Q: The target is a carrier domain-containing protein: MTNEEKIAILEEMLELENGTLSEATELLAIEEYDSMAKLSLIVTSDEEFGKKLSGEQIRTFKTVGDILSFWG

The starting antibody Fv is: VH: EVQLVQSGAEVKKPGESLKISCKGSGYTSTGSSIGWVRQMPGKGLEWMGIIQLENGLIRYSPSFQGQVTISADKSITTAYLQWSSLKASDTAMYYCARGQQGDGEPRQYWGQGTLVTVSS VL: DIVMTQTPLSSPVTLGQPASISCRSSQSLTDRVGNRRLSWLQQRPGQPPRLLIYKASNRASGVPDRFSGSGAGTDFTLKISRVEAEDVGVYYCMQTLTVLRTFGGGTKVEIK

Folding the sequences together gives this model.
């Protein structure tokens, strides 16, 4: 799965328009990145990427690129 | 191998409280979520809500918000569904379920169900 | 919430004949990477549901090839090419586009 496709998954999850996010986008700057988005992120990571995302790992993410790197 | 084992059937009266459980095995609480599903007698499936086991984040379906409490004990990979005051209309089969990716395809795991009967 | 509408409510079928079940969603179930986020579940009498079809058209492991799924956008179909006695039960479509799943109302398949 390409980084463009991963970004599209995040944009859909956050209900953002296509092209809103880039790898460098800071998560703290995204108003829609709230506790409900984090629940969706955990579920998507498990169900789509087979990755178990912990609360500690979520707290370490600073940019969209950190999420993409976690997904691999 | 993933298994979900639910607590046994319950017969209750209106106004009583109840807490039923869904104990998982074959996975850890980290990154894991459990959904609850209601099936009223002779009716279809209704998604009630989902909880992340590790951090307790919850999202309720709108019709169940404020009607039940979903909770978890991450140390034993267990999710709970709880009523403070049961009504006759709570009579139903309750399932827990989870999905995960397995061998490149989605997998679903369902508990065996907990029948709750509420009658005067 | 995404509303899922199933038809028919009941499908009595002569053994060996086909059955067709329709599911319509209130919005497109195609995600931004092109996956159709629609599953079909089978619930046999007295059992929990089980996954039959995922992503609209993919059979889950162990599901016979007489089951097939098709559709796109808001309109989806489950077909059973030749109904067998073990196919008796209730079939549900379920959207998986959002973390809060929603189900169709169910279609009861029975042998007449």
């Amino acid at each position: 799965m390409t980084n463009e496709e991963k970004i599209a998954i995040l944009e859909e999850m956050l209900e953002l328009e296509n092209g809103t996010l880039s790898e460098a986008t800071e998560l703290l700057a995204i108003e829609e990145y709230d506790s409900m988005a984090k629940l969706s992120l955990i579920v998507t990571s498990d169900e789509e990427f087979g990755k178990k995302l912990s609360g500690e790992q979520i707290r370490t993410f600073k940019t969209v690129g950190d999420i993409l790197s976690f997904w691999g | 191998e993933v298994q979900l084992v639910q607590s046994g059937a319950e017969v209750k009266k209106p106004g009583e409280s109840l807490k039923i459980s869904c104990k998982g095995s074959g996975y850890t609480s980290t990154g894991s979520s459990i959904g609850w599903v209601r099936q009223m007698p002779g009716k279809g499936l209704e998604w009630m809500g989902i909880i992340q086991l590790e951090n307790g984040l919850i999202r309720y379906s709108p019709s169940f918000q404020g009607q039940v409490t979903i909770s978890a004990d991450k140390s034993i990979t267990t999710a709970y569904l709880q009523w403070s005051s049961l009504k006759a209309s709570d009579t139903a089969m309750y399932y827990c379920a989870r999905g995960q990716q397995g061998d490149g395809e989605p997998r679903q795991y369902w508990g065996q169900g907990t029948l709750v009967t509420v009658s005067s | 919430d995404i509303v899922m509408t199933q038809t028919p409510l009941s499908s009595p079928v002569t053994l060996g004949q086909p059955a067709s079940i329709s599911c319509r969603s209130s919005q497109s179930l195609t995600d931004r990477v092109g996956n159709r986020r629609l599953s079909w579940l089978q619930q046999r009498p007295g059992q929990p549901p089980r996954l039959l079809i995922y992503k609209a058209s993919n059979r889950a492991s162990g599901v016979p090839d007489r089951f097939s799924g098709s559709g796109a956008g808001t309109d989806f179909t489950l077909k059973i090419s030749r109904v067998e006695a073990e196919d008796v039960g209730v079939y549900y479509c379920m959207q998986t586009l959002t973390v809060l799943r929603t189900f169709g109302g169910g279609t009861k398949v029975e042998i007449k």

What is the site like?

A: It is mostly helical, with hydrophobic Leu39, Ile42 and Val43 beside acidic Asp46, Glu47 and Glu48. Residues marked HC or LC belong to the antibody's heavy or light chain, and unmarked ones to the target; each chain is numbered sequentially. All structures and binding effects here are computational predictions, not measurements.

Q: What about arginine in place of HC Gln101, with aspartate in place of LC Arg32?

A: HC Gln101 hydrogen-bonds to the Glu48 backbone and touches Gly50. LC Arg32 lies against Ala8, Glu11 and Glu12, hydrogen-bonding with Glu12, Leu16 and Asn18. Predicted affinity is far lower, with no reliable placement on the target. Aspartate may be repelled by the glutamates, though neither substitution is isolated.

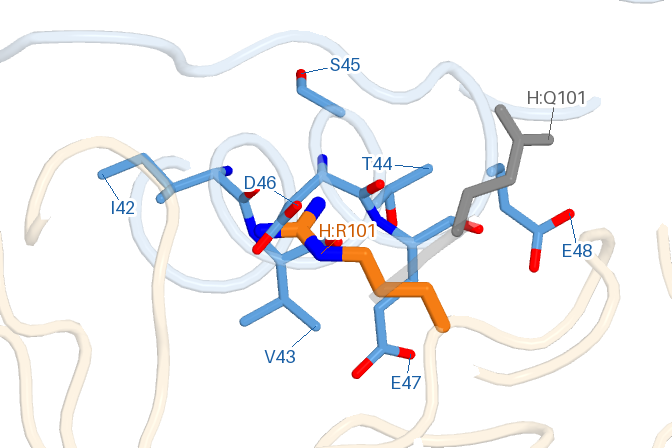
Arginine in place of HC Gln101, overlaid on the baseline near Asp46, Glu47 and Glu48, with the old side chain gray, the new orange and target residues blue. Here and below, any dashes link polar atoms that lie close in one sampled model; a bond that most other predictions lack is treated as absent in the text.

Q: And lysine in place of LC Val33?

A: The valine rests against Glu5 and Ile9. This candidate is predicted to bind much more weakly. Its placement is uncertain, but a long, charged side chain probably suits Ile9 less than a compact hydrophobic one.

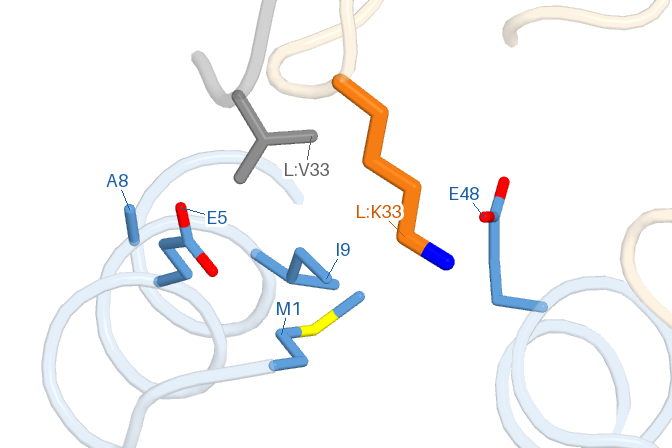
Lysine in place of LC Val33, near Glu5, Ala8 and Ile9.

Q: Suppose histidine goes in place of HC Glu54, valine in place of HC Leu57, lysine in place of LC Arg32 and histidine in place of LC Arg37?

A: HC Glu54 meets Ser54 and Gly55, HC Leu57 touches Lys38 and Leu39, LC Arg32 holds its hydrogen bonds, and LC Arg37 salt-bridges Glu48. The calculation strongly disfavors the set. No dependable complex emerges, perhaps because several anchors change together.

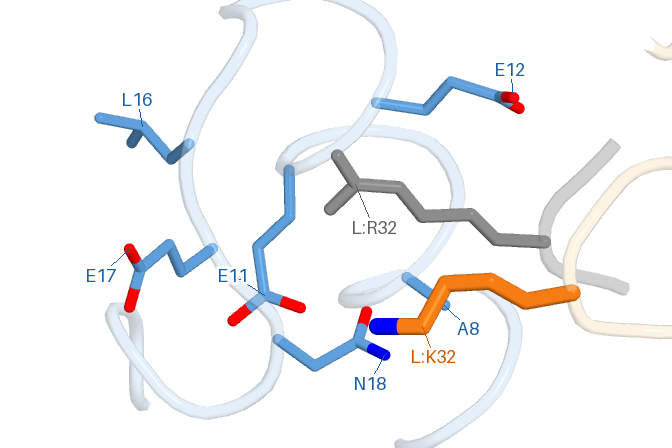
Lysine in place of LC Arg32, overlaid on the baseline near Glu12, Leu16 and Asn18.

Q: What of arginine in place of both HC Gly31 and HC Gln101?

A: The glycine grazes Ile42, Asp46, Lys52 and Leu53; the glutamine meets Glu48 and Gly50. The pair is expected to hurt badly. The new contacts are unclear, but added positive charge evidently need not suit an acidic site.

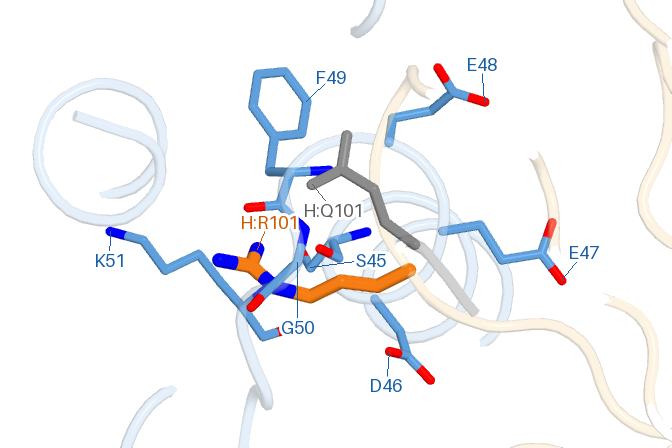
Arginine in place of HC Gln101, overlaid on the baseline near Asp46, Glu48 and Gly50.

Q: How does serine in place of LC Arg32 fare alone?

A: The arginine spans Glu12, Leu16 and Asn18, and without it predicted affinity is far lower. The docking becomes uncertain; serine is probably too short to maintain that network.

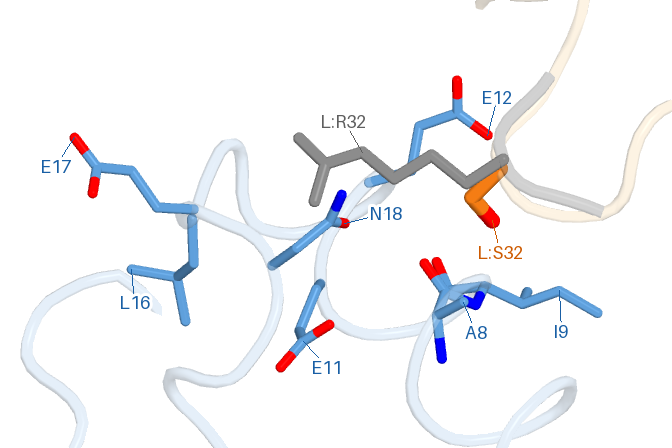
Serine in place of LC Arg32, overlaid on the baseline near Glu12, Leu16 and Asn18.

Q: What about isoleucine in place of HC Gly31, asparagine in place of HC Gln52, aspartate in place of HC Glu54 and leucine in place of HC Gln101?

A: HC Gln52 contacts Leu39 and Ile42, while the others reach the loop from Gly50 to Gly55. Much weaker binding is predicted. With no trustworthy structure, the cause stays unassigned.

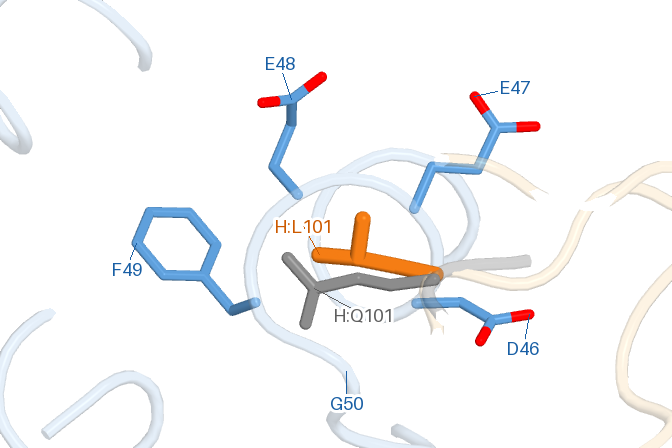
Leucine in place of HC Gln101, near Asp46, Glu48 and Gly50.

Q: And histidine in place of HC Gly31, with leucine in place of HC Gly99?

A: Both glycines brush Asp46, and HC Gly99 also skims Glu47. The candidate is heavily disfavored by the calculation. Its arrangement is unresolved, though either position may lack room for a side chain.

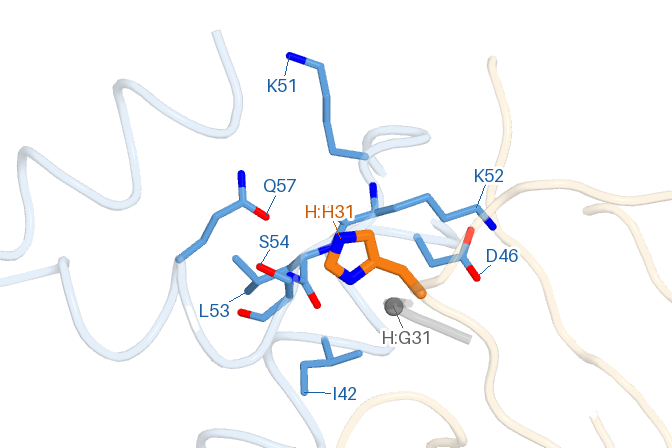
Histidine in place of HC Gly31, overlaid on the baseline near Ile42, Asp46 and Lys52.

Q: What does leucine in place of HC Pro106 do?

A: The proline has no consistent target contact. Predicted affinity is higher, and this becomes the baseline. Leucine lies against Glu47, so the gain probably comes from added contact at an unused position; removing proline may also relax the loop.

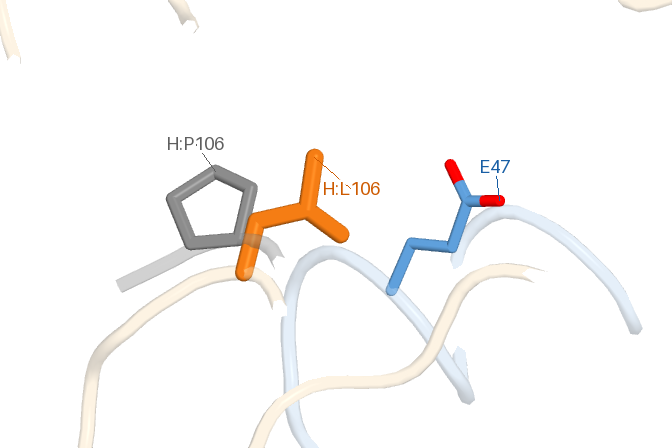
Leucine in place of HC Pro106, beside Glu47.

Q: How about valine in place of HC Asn55 and methionine in place of HC Gln101?

A: The asparagine grazes Ile42. The glutamine meets Glu48 and Gly50, and now shares a backbone hydrogen bond with Asp46. The pair is predicted to bind more tightly, and both carry forward. Valine only brushes Ile42 and Gly55. Methionine keeps the Asp46 bond and, instead of hydrogen-bonding to Glu48, lies along Glu47, Glu48 and Gly50. Its flexible, nonpolar chain may fit their carbon atoms well, but either substitution could be responsible.

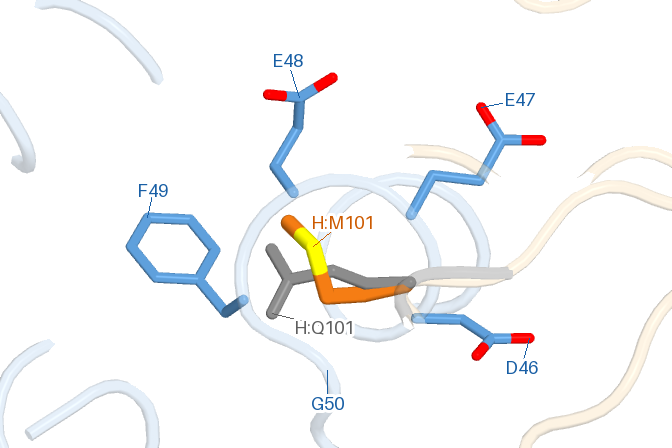
Methionine in place of HC Gln101, near Glu47, Glu48 and Gly50.

Q: And leucine in place of HC Gly31, alone?

A: The glycine lightly contacts Ile42, Asp46, Lys52 and Leu53. This substitution is expected to hurt greatly. Leucine reaches Lys52 and Ser54, but HC Thr30 loses Ser54 and HC Met101 loses Glu48, suggesting that the bulk displaces its neighbors.

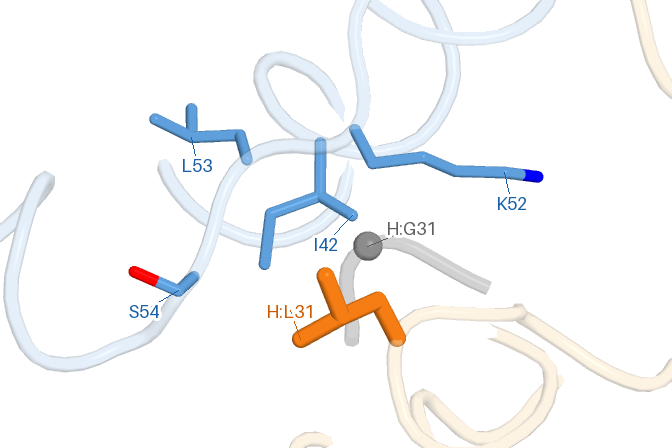
Leucine in place of HC Gly31, near Lys52 and Ser54.

Q: What of asparagine in place of HC Gln52, serine in place of HC Gln100, lysine in place of LC Arg37 and isoleucine in place of LC Val99?

A: HC Gln52 touches Ile42; HC Gln100 skims Asp46, Glu47 and Lys52; LC Arg37 pairs with Glu48; LC Val99 meets Val43. The calculation favors this candidate, making it the baseline. Asparagine and lysine preserve their predecessors' contacts. Serine hydrogen-bonds to Asp46 and Lys52, and isoleucine covers Leu39, Ser40 and Val43, although LC Arg32 loses Glu11. A closer polar fit and broader hydrophobic contact plausibly contribute, but neither is isolated.

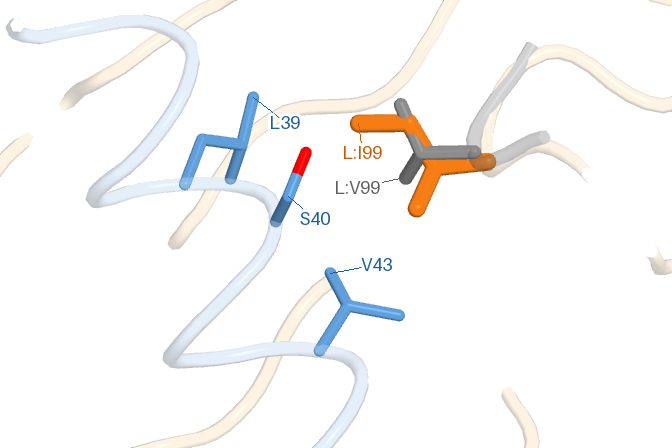
Isoleucine in place of LC Val99, near Leu39, Ser40 and Val43.

Q: How does leucine in place of HC Gly31 fare on this baseline?

A: The glycine has the same light contacts, and predicted affinity is again far lower. Leucine merely grazes Lys52, while HC Thr30 loses Ser54, HC Glu54 loses its Gly55 hydrogen bond and HC Met101 loses Gly50. The position seems to need glycine's smallness or backbone freedom.

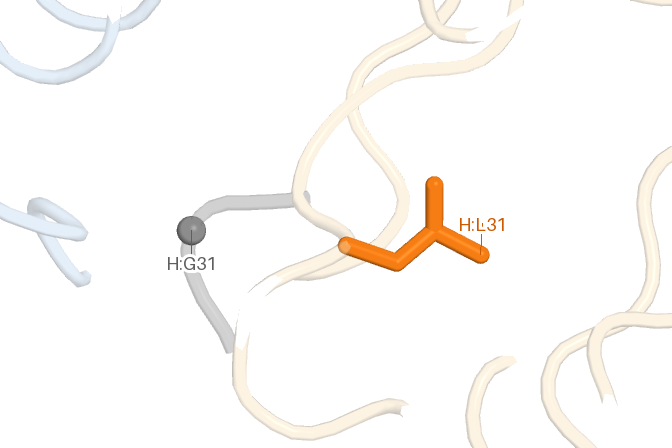
Leucine in place of HC Gly31, with the baseline antibody overlaid on the candidate's structure.

Q: Suppose aspartate goes in place of HC Gly31, tyrosine in place of HC Val55, and histidine in place of both HC Ser100 and HC Met101?

A: Glycine and valine brush Ile42, serine bonds to Asp46 and Lys52, and methionine meets Asp46, Glu47 and Gly50. This candidate is predicted to bind far more weakly. Aspartate touches Lys52, tyrosine engages Ser54 and Gly55, and LC Arg32 regains Glu11. However, the histidines lack their predecessors' hydrogen bonds, HC Arg98 loses its Asp46 salt bridge, HC Thr30 loses Ser54 and HC Leu57 loses Ser35. Those losses probably outweigh the gains.

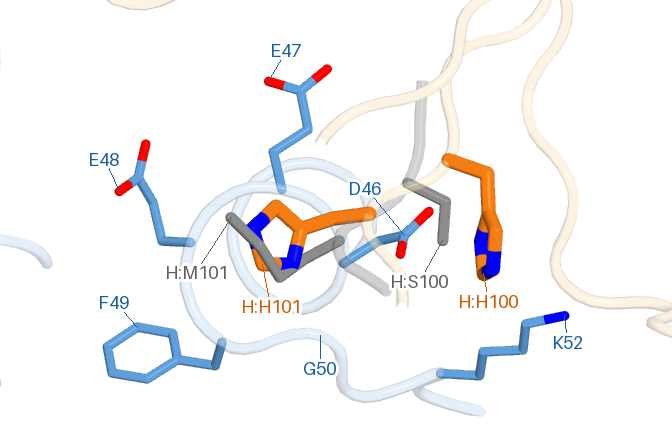
Histidine in place of HC Ser100 and HC Met101, near Asp46, Glu47 and Lys52.

Q: What about serine in place of HC Glu54, glutamine in place of HC Met101, arginine in place of LC Asp31 and glutamine in place of LC Ile99?

A: HC Glu54 bonds to Gly55, HC Met101 lies on Glu47, LC Asp31 sits near the like-charged Glu12, and LC Ile99 covers Leu39 and Val43. The calculation strongly disfavors the combination. No reliable complex appears; lost nonpolar contact may outweigh any relief of repulsion.

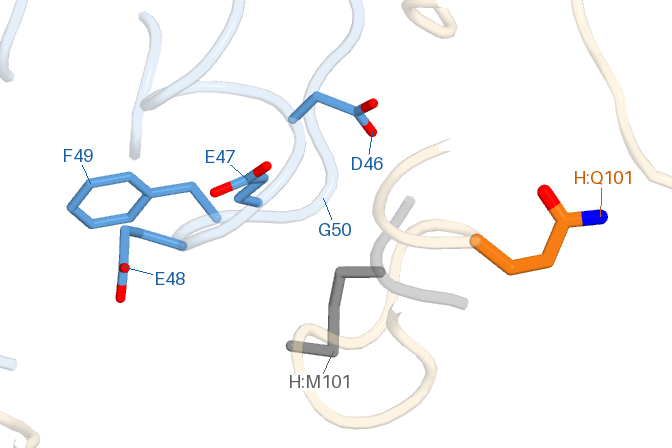
Glutamine in place of HC Met101, near Asp46, Glu47 and Gly50.

Q: And arginine in place of HC Asn52, leucine in place of HC Ile58, threonine in place of LC Val33 and histidine in place of LC Ile99?

A: The originals meet hydrophobic residues: Ile42, Leu39 (faintly), Ile9 and Val43, respectively. Predicted affinity is much lower. The geometry is uncertain, but greater polarity probably suits these surfaces poorly.

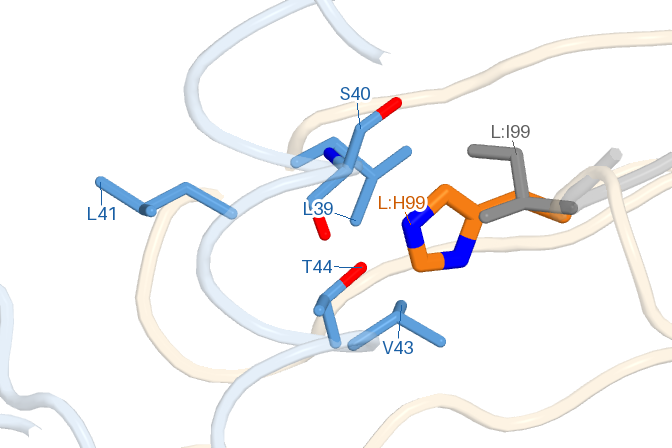
Histidine in place of LC Ile99, overlaid on the baseline near Leu39, Ser40 and Val43.

Q: Which design comes out best overall?

A: The one carrying HC Asn52, HC Val55, HC Ser100, HC Met101, HC Leu106, LC Lys37 and LC Ile99. Its interface is confidently modelled, and it is predicted to bind far more tightly than the start.

Its sequence is: VH: EVQLVQSGAEVKKPGESLKISCKGSGYTSTGSSIGWVRQMPGKGLEWMGIINLEVGLIRYSPSFQGQVTISADKSITTAYLQWSSLKASDTAMYYCARGSMGDGELRQYWGQGTLVTVSS VL: DIVMTQTPLSSPVTLGQPASISCRSSQSLTDRVGNRKLSWLQQRPGQPPRLLIYKASNRASGVPDRFSGSGAGTDFTLKISRVEAEDVGVYYCMQTLTILRTFGGGTKVEIK

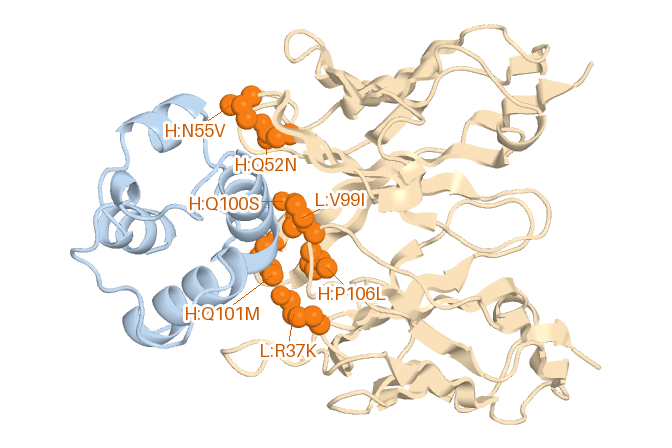
The final complex, with the target pale blue, the antibody pale orange and substituted side chains as orange spheres.

Q: What does this target want from a binder?

A: The predictions favor designs with positive charges placed against the acidic stretch: HC Arg98 at Asp46, LC Arg101 at Glu47, and LC Lys37 and LC Lys55 at Glu48. They favor nonpolar side chains alongside, with HC Met101 and HC Leu106 on Glu47, HC Leu57 and LC Ile99 around Leu39, and LC Val33 on Ile9. Small, polar HC Ser100 and long LC Arg32 supply hydrogen bonds. Among the gains, only HC Leu106 is supported in isolation.

They argue against shortening LC Arg32, putting charge at LC Val33 or adding bulk at HC Gly31 and, less certainly, against polar replacements for LC Ile99 or HC Met101.